User: How can an antibody grip a surface that mixes charged side chains, which favor water, with hydrophobic ones, which favor burial? That is the problem at this site on an acylphosphatase from Alphaproteobacteria.

Target: MPHITVEARITGKVQGVAYRAWTQSRARRLALNGYVQNEPFGSVRAVFAGERNAVNQMLDELWEGPGAASVTDVQSAPVEASKTTAEAAPSPAADGFSIRYGAD

Starting antibody Fv: VH: QVQLVQSGAEVKKPGASVKVSCKGSGYTFTSRKMHWVRQAPGQRLEWIGEIHPLLENTRYNQKFKGRVTLTVDISASTAYMELSSLRSEDTAVYYCARPLRGPGAFGIWGQGTLVTVSS VL: DVVMTQSPLSLPVTPGEPASISCRSSQSLYYSDFLSTLNWYLQKPGQSPQLLIYGVSNRASGVPDRFSGSGSGTDFTLKISRVEAEDVGVYYCMQRLNRTYTFGQGTKVEIK

Predicted structure:
Amino acid sequence: MPHITVEARITGKVQGVAYRAWTQSRARRLALNGYVQNEPFGSVRAVFAGERNAVNQMLDELWEGPGAASVTDVQSAPVEASKTTAEAAPSPAADGFSIRYGAD
Amino acid sequence: QVQLVQSGAEVKKPGASVKVSCKGSGYTFTSRKMHWVRQAPGQRLEWIGEIHPLLENTRYNQKFKGRVTLTVDISASTAYMELSSLRSEDTAVYYCARPLRGPGAFGIWGQGTLVTVSS
Amino acid sequence: DVVMTQSPLSLPVTPGEPASISCRSSQSLYYSDFLSTLNWYLQKPGQSPQLLIYGVSNRASGVPDRFSGSGSGTDFTLKISRVEAEDVGVYYCMQRLNRTYTFGQGTKVEIK
Repeated sequence: MPHITVEARITGKVQGVAYRAWTQSRARRLALNGYVQNEPFGSVRAVFAGERNAVNQMLDELWEGPGAASVTDVQSAPVEASKTTAEAAPSPAADGFSIRYGAD
Repeated sequence: QVQLVQSGAEVKKPGASVKVSCKGSGYTFTSRKMHWVRQAPGQRLEWIGEIHPLLENTRYNQKFKGRVTLTVDISASTAYMELSSLRSEDTAVYYCARPLRGPGAFGIWGQGTLVTVSS
Repeated sequence: DVVMTQSPLSLPVTPGEPASISCRSSQSLYYSDFLSTLNWYLQKPGQSPQLLIYGVSNRASGVPDRFSGSGSGTDFTLKISRVEAEDVGVYYCMQRLNRTYTFGQGTKVEIK
């Protein structure tokens, strides 16, 4: 099956509630590569790369989050091939899915 | 204003196919799945399937698998449902519906498209 | 395959009186995927369905506070604290379970 890469931006009460750890756990169970990180104004940004059905499932699950989270929106967009390469597209050798901590 | 506007009523003979369109406006078309639901006269609502416009992957109610095809045209912000091998029991109003926030909460509905299958 | 059973199927009401609609699922929401939930819709005569309650108990935007939802496991209830003439129509529960969607038979609410 073809792999795809999708960027997501999650808004709501999503920082300080273990959202990134939860996202990493779910993405790994779905065999997705990528990363998740906090953004300066309270949102979370994630990049998911993998099998199309797994990415679809992950985008659905982002709406739930861990128990302390309150998600108001999940915006998704395709990642252009040039941007994927330039924006440190996830490497298969990098544990698959990682959390990024503000070395922004 | 978020809107879903569907194509007009169709009259078909048994064995034919029908393709219903649903144009979304007022939101980013690729940010939400599109669902299809039908209602035969005097019957309950029945979920047909879903498509993610960005990923184009689909999921169907098993009752319709093999006869239904969901597609999108992202440039036209339009989703399509095609149902083949029509039977008289496929006579129904067909709706498109979009989730409001997350999966499962169909907050926005099209106006419905009556499909009549008569011999 | 999930079966959703509503009760009653017909509910004549007097305006100003409370009304209660029951929805029972053949399978519990708690033992499937994380996104399983129960929603309520109203279909007024000649109209498309409209969302009333999502996630068991959350009112959709613009829905009056006389509507409330509750329940867990397999048993769910929609209550209307004081029925108004504009509340007539068919009420449906809908369950999302294992990424599929199943509606109840509907409860027709009408003024008697």

Model: It has to cover the hydrophobic groups while giving the polar ones partners. On the target, a helix presents N56, Q57, D60 and W63, and the neighboring strands present I4, V6 and the stretch from T72 to P78.

All structures and binding changes here are computed, not measured. HC and LC mark the antibody's heavy and light chains, each numbered sequentially. Every variant is compared with the reference, the best design so far.

User: What does HC L54P do?

Model: Predicted affinity decreases. In CDR-H2, HC L54 rests against target V6, S76, A77 and P78. The variant cannot be placed reliably, so its contacts are unknown, but proline may reach less of this strand surface or distort the loop.

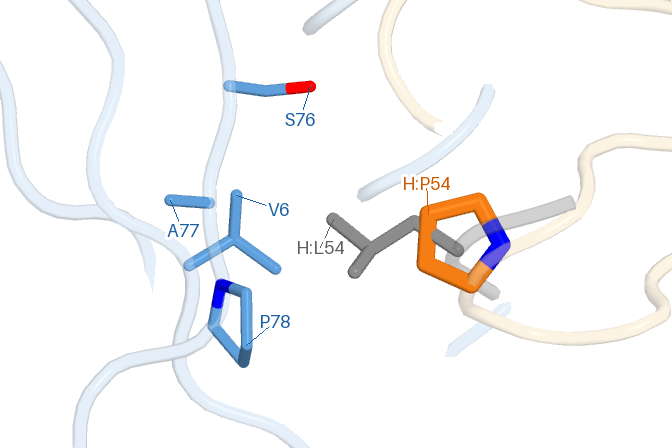
HC L54P is overlaid on the reference pose, with the old side chain gray, the new one orange, and target V6, S76, A77 and P78 blue. In every panel, a dashed line is a polar contact in that particular model; only those that persist from model to model count as bonds in the text.

User: And HC L55P, next door?

Model: The predicted effect is negative. HC L55 lies between strand and helix, touching target I4, R52, V55 and N56. Proline gives no dependable pose, perhaps because its ring restricts the backbone and fills that space poorly.

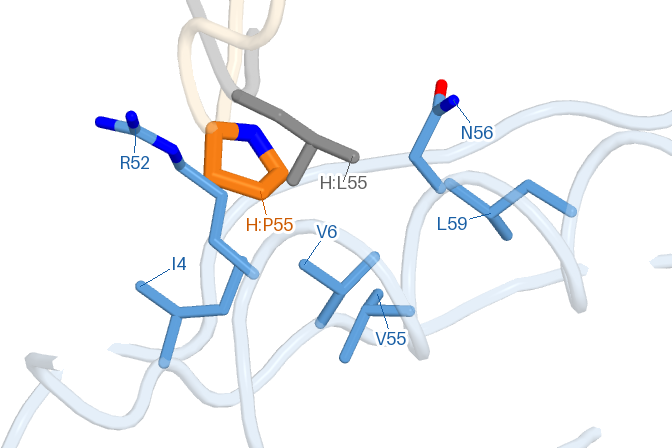
HC L55P is overlaid on the reference pose near target I4, R52, V55 and N56.

User: What about HC L55I?

Model: Predicted affinity increases greatly, and this variant becomes the reference. Isoleucine keeps the contacts with target I4 and N56 but drops those with R52 and V55, so the contacts alone don't explain the gain. Its branch, closer to the backbone than leucine's, may fit the space more comfortably.

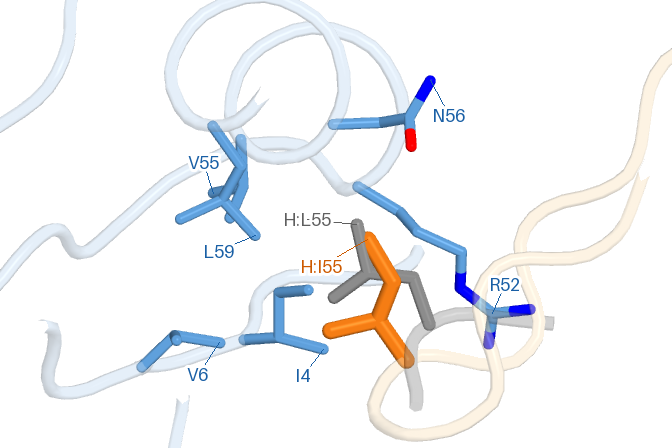
HC L55I is shown among target I4, R52, V55 and N56.

User: How do LC Y30N and LC F34L fare together?

Model: They give a better predicted binder, and both carry forward. In CDR-L1, position 30 has no lasting target contact before or after. Position 34 moves from target E64, which phenylalanine touches in the reference, to target R26. The smaller leucine may settle more easily there, but neither change is tested alone.

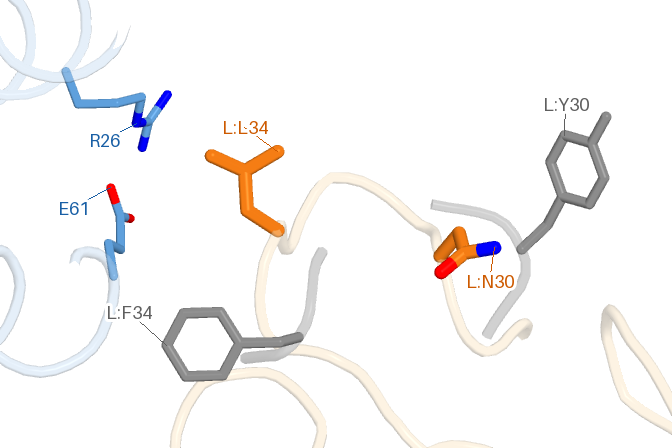
LC F34L and Y30N are shown with target R26 and E61, the old binder overlaid on the new pose.

User: What happens with HC I55Y?

Model: Predicted affinity decreases sharply, so isoleucine stays. Its packing against target I4 and N56 gives way to an uncertain pose. Tyrosine's ring is probably too bulky for the space between strand and helix.

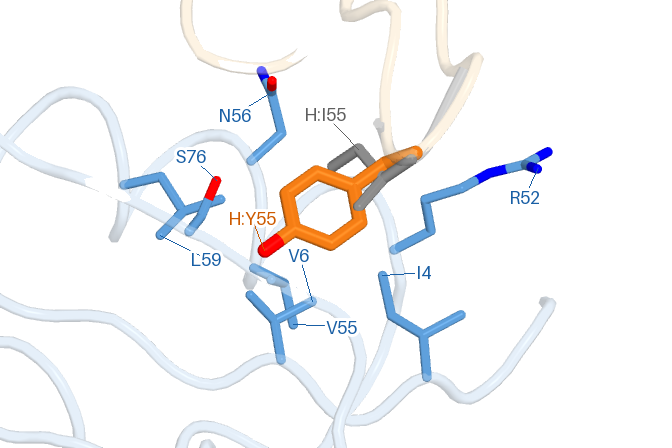
HC I55Y is overlaid on the reference pose near target I4, V6, N56 and L59.

User: And HC S31Q?

Model: The predicted effect is positive, and the change joins the reference. Serine in CDR-H1 only grazes target V74 and Q75. Glutamine lies against Q75 and hydrogen-bonds to the backbone of target S76, suggesting that its extra length brings a polar group within reach of the strand. Elsewhere, LC L34 shifts from target R26 to E64.

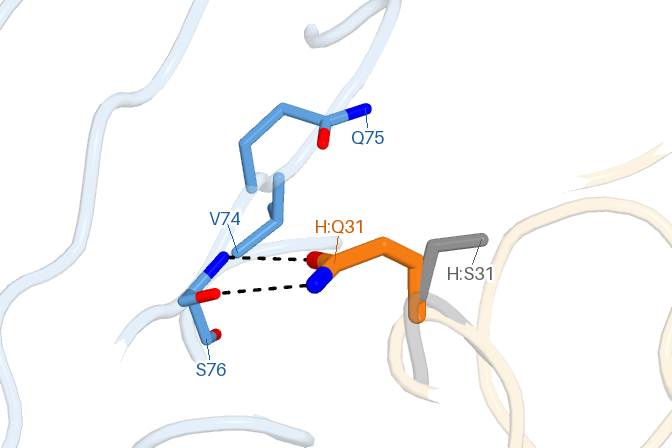
HC S31Q is shown beside target V74, Q75 and S76.

User: What does HC R101P do?

Model: It makes a far poorer predicted binder. This CDR-H3 position touches target W63 with either residue, but other contacts go. HC R32 loses its packing on W63 and its salt bridge to target D73, and HC K33 loses its hydrogen bond to target N56. Proline may reshape CDR-H3 enough to disturb CDR-H1.

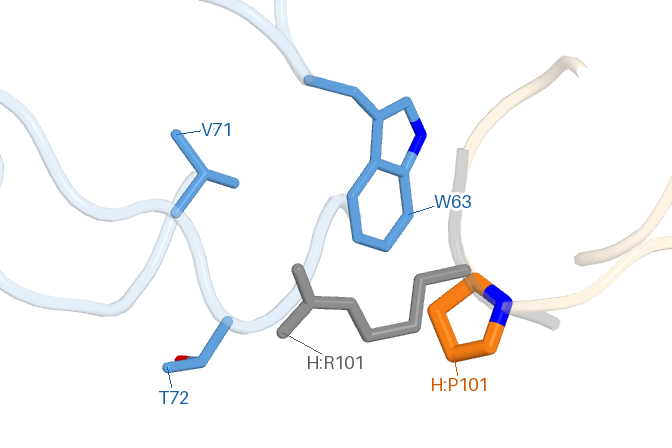
HC R101P is shown with target W63, V71 and T72.

User: How about HC K33N with HC N57S?

Model: The predicted effect is strongly negative. In the reference, HC K33 hydrogen-bonds to target N56 and forms a salt bridge with D60. HC N57 touches target R52, N53 and N56, with a hydrogen bond to N53. Neither replacement holds a steady contact, and the pose shifts, separating HC Q31 from target Q75 and HC P103 from target D60. The shorter side chains probably cannot reach the helix, though this pair doesn't show how much each matters.

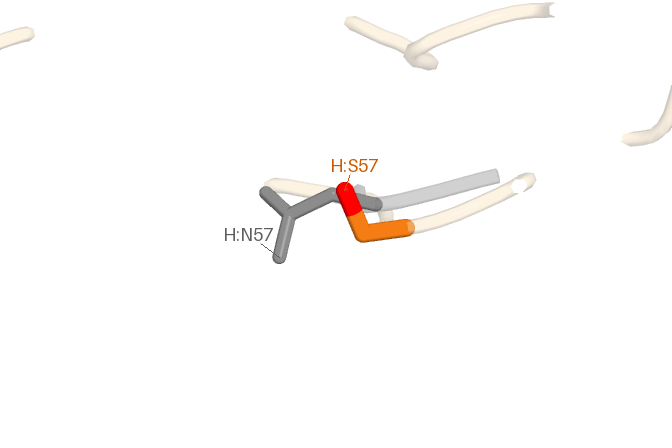
HC N57S is shown with the old binder overlaid on the new pose and no target residue close enough to draw.

User: And LC R99H?

Model: Predicted affinity is essentially unchanged, so the reference keeps arginine. Histidine in CDR-L3 retains the hydrogen bond to target Q57 but not the packing against it. Contacts also lapse between HC L54 and target P78, HC N57 and target N53, and LC L34 and target E64, apparently at little cost.

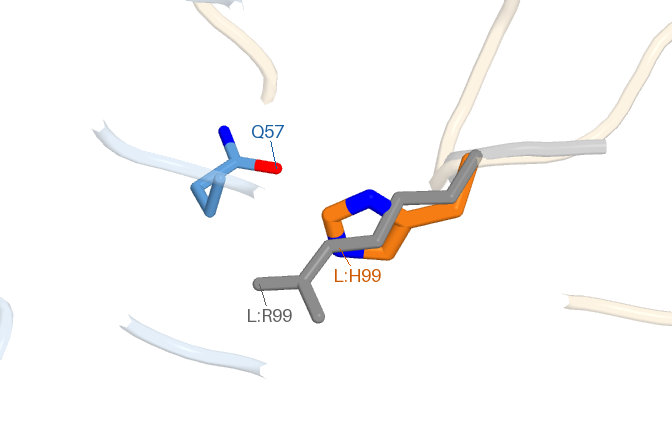
LC R99H is shown beside target Q57.

User: What about HC K33L with HC E50L?

Model: Predicted affinity decreases steeply. HC E50 sits near target D60, a like charge, so removing it could in principle ease repulsion. But leucine at HC 33 cannot make lysine's bonds to target N56 and D60, and no reliable pose emerges. Losing those bonds is a plausible cause, while the effect of HC E50L alone remains unknown.

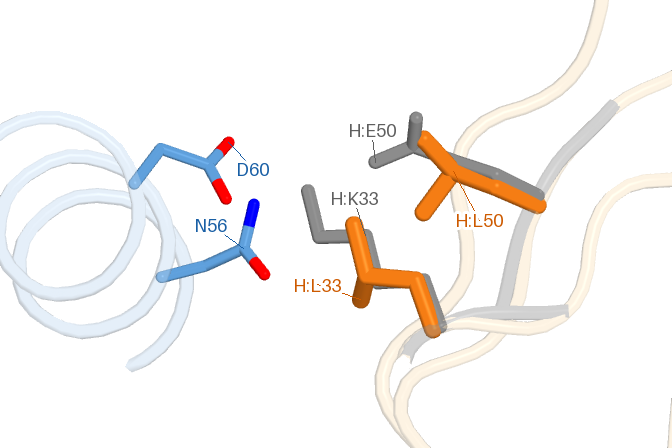
HC K33L and E50L are overlaid on the reference pose near target N56 and D60.

User: How does HC I55S fare?

Model: It is a much poorer predicted binder, with no trustworthy pose. Small, polar serine probably cannot replace isoleucine's packing against target I4 and N56. Taken with tyrosine and proline, this suggests a need for a medium-sized aliphatic side chain.

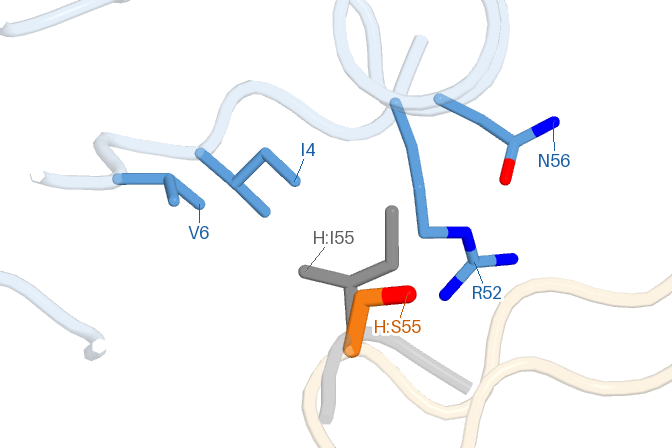
HC I55S is overlaid on the reference pose near target I4, V6, R52 and N56.

User: And HC I55Y combined with LC R99A?

Model: The predicted effect is large and negative, and the complex is too uncertain to read. Alanine cannot make arginine's hydrogen bond to target Q57. However, replacing the isoleucine beside target I4 and N56 with tyrosine is very damaging by itself, so this says little about LC R99A.

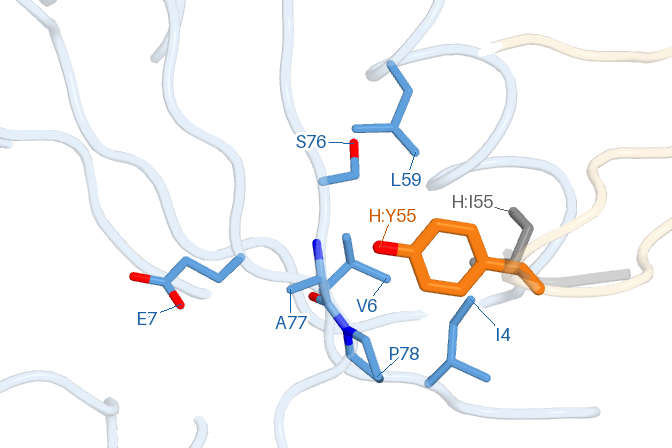
HC I55Y is overlaid on the reference pose near target I4, V6, L59 and P78.

User: What does HC R101L do?

Model: Predicted affinity decreases greatly. Arginine lies against target W63, whereas the leucine variant finds no convincing placement. Since proline also fares badly, hydrophobic contact seems insufficient here. Arginine's reach and its flat, positively charged tip may suit the tryptophan ring and nearby backbone.

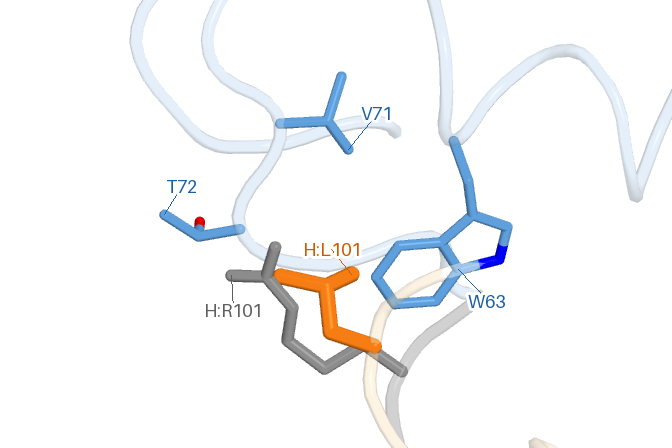
HC R101L is overlaid on the reference pose near target W63, V71 and T72.

User: What about HC K33N alone?

Model: This variant is a far poorer predicted binder. Asparagine loses both the hydrogen bond to target N56 and the salt bridge to D60. LC L34 also leaves target E61, and HC E50 no longer sits near D60. The change thus does heavy damage without HC N57S, probably because bridging to the helix takes lysine's length and charge.

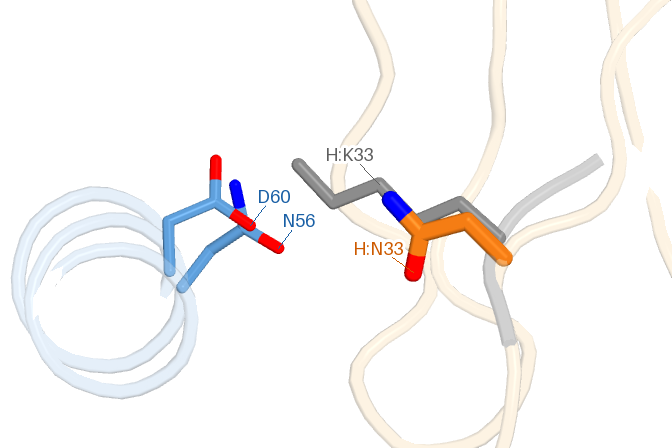
HC K33N is shown with target N56 and D60.

User: How about LC Y31N with LC L38F?

Model: Predicted affinity increases, and both changes enter the reference. Neither CDR-L1 position steadily touches the target before or after, so contacts don't explain the result. An effect on loop shape is possible, but neither change can be credited separately.

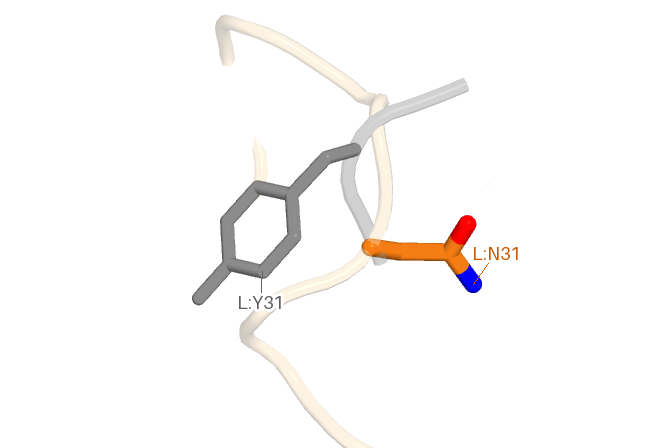
LC Y31N is shown with no target residue close enough to draw.

User: And HC L54I with LC L35F?

Model: The predicted effect is strongly negative. HC 54 still touches target S76, A77 and P78, while LC 35 trades target D60 and E61 for E64. The larger ring may fit poorly against the helix, but isoleucine could also strain CDR-H2, and the pair leaves the cause unresolved.

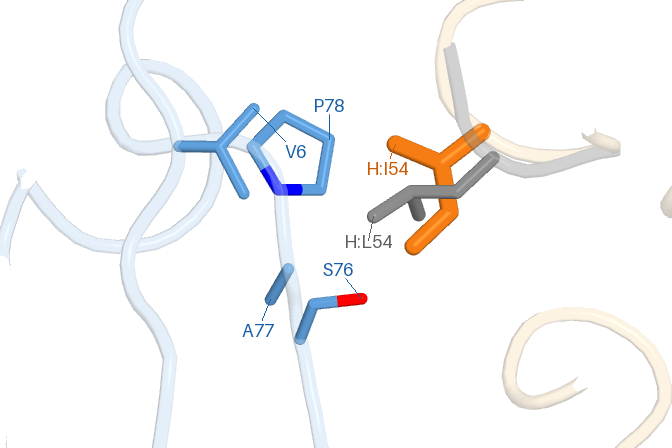
HC L54I is shown beside target V6, S76, A77 and P78.

User: What happens with HC K33Y and HC N57D?

Model: Predicted affinity decreases sharply, and the pose becomes unreliable. Tyrosine cannot reproduce lysine's salt bridge to target D60. Aspartate puts a negative charge where a neutral amide meets target R52, N53 and N56. It might pair with R52, but any such benefit fails to rescue the variant, and losing lysine could be explanation enough.

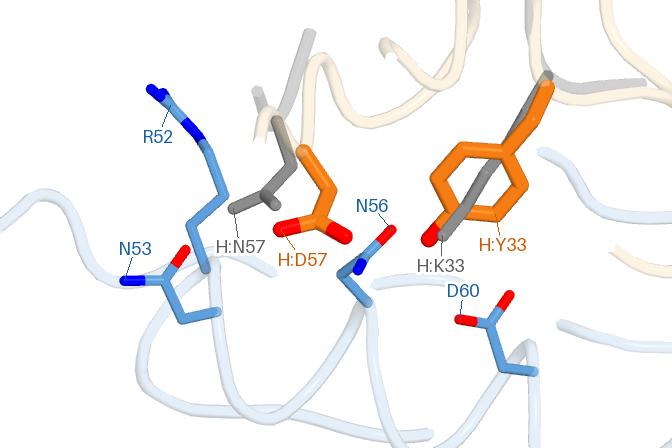
HC K33Y and N57D are overlaid on the reference pose near target R52, N53, N56 and D60.

User: Which design comes out best overall?

Model: The one carrying HC S31Q and L55I with LC Y30N, Y31N, F34L and L38F. It is a far better predicted binder than the start, and its interface is modelled with confidence.

Final design: VH: QVQLVQSGAEVKKPGASVKVSCKGSGYTFTQRKMHWVRQAPGQRLEWIGEIHPLIENTRYNQKFKGRVTLTVDISASTAYMELSSLRSEDTAVYYCARPLRGPGAFGIWGQGTLVTVSS VL: DVVMTQSPLSLPVTPGEPASISCRSSQSLNNSDLLSTFNWYLQKPGQSPQLLIYGVSNRASGVPDRFSGSGSGTDFTLKISRVEAEDVGVYYCMQRLNRTYTFGQGTKVEIK

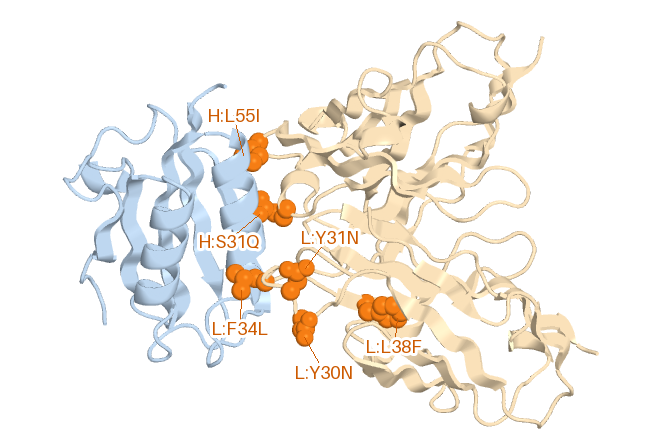
The whole final complex shows the target in pale blue and the binder in pale orange, with side chains that differ from the start as orange spheres.

User: So what does this target want from a binder?

Model: Along the helix, the predictions favor a long, positive side chain at HC 33, where lysine engages target N56 and D60. They also favor arginine at HC 101, which in the final design lies against target W63 and hydrogen-bonds to the V71 backbone. Toward the strands, they favor isoleucine at HC 55 against target I4, leucine at HC 54 over target S76 to P78, and glutamine at HC 31 to reach the S76 backbone.

HC R32 pairs with target D73, and HC H52, HC N57, HC P103 and LC L35 line the helix, though none is tested alone. LC 99 accepts arginine or histidine, both hydrogen-bonding to target Q57, and the CDR-L1 gains are supported only as pairs.

The predictions argue against proline at HC 54, 55 or 101, a bulky aromatic or small polar residue at HC 55, and trading the positive side chains at HC 33 and 101 for the neutral ones tried.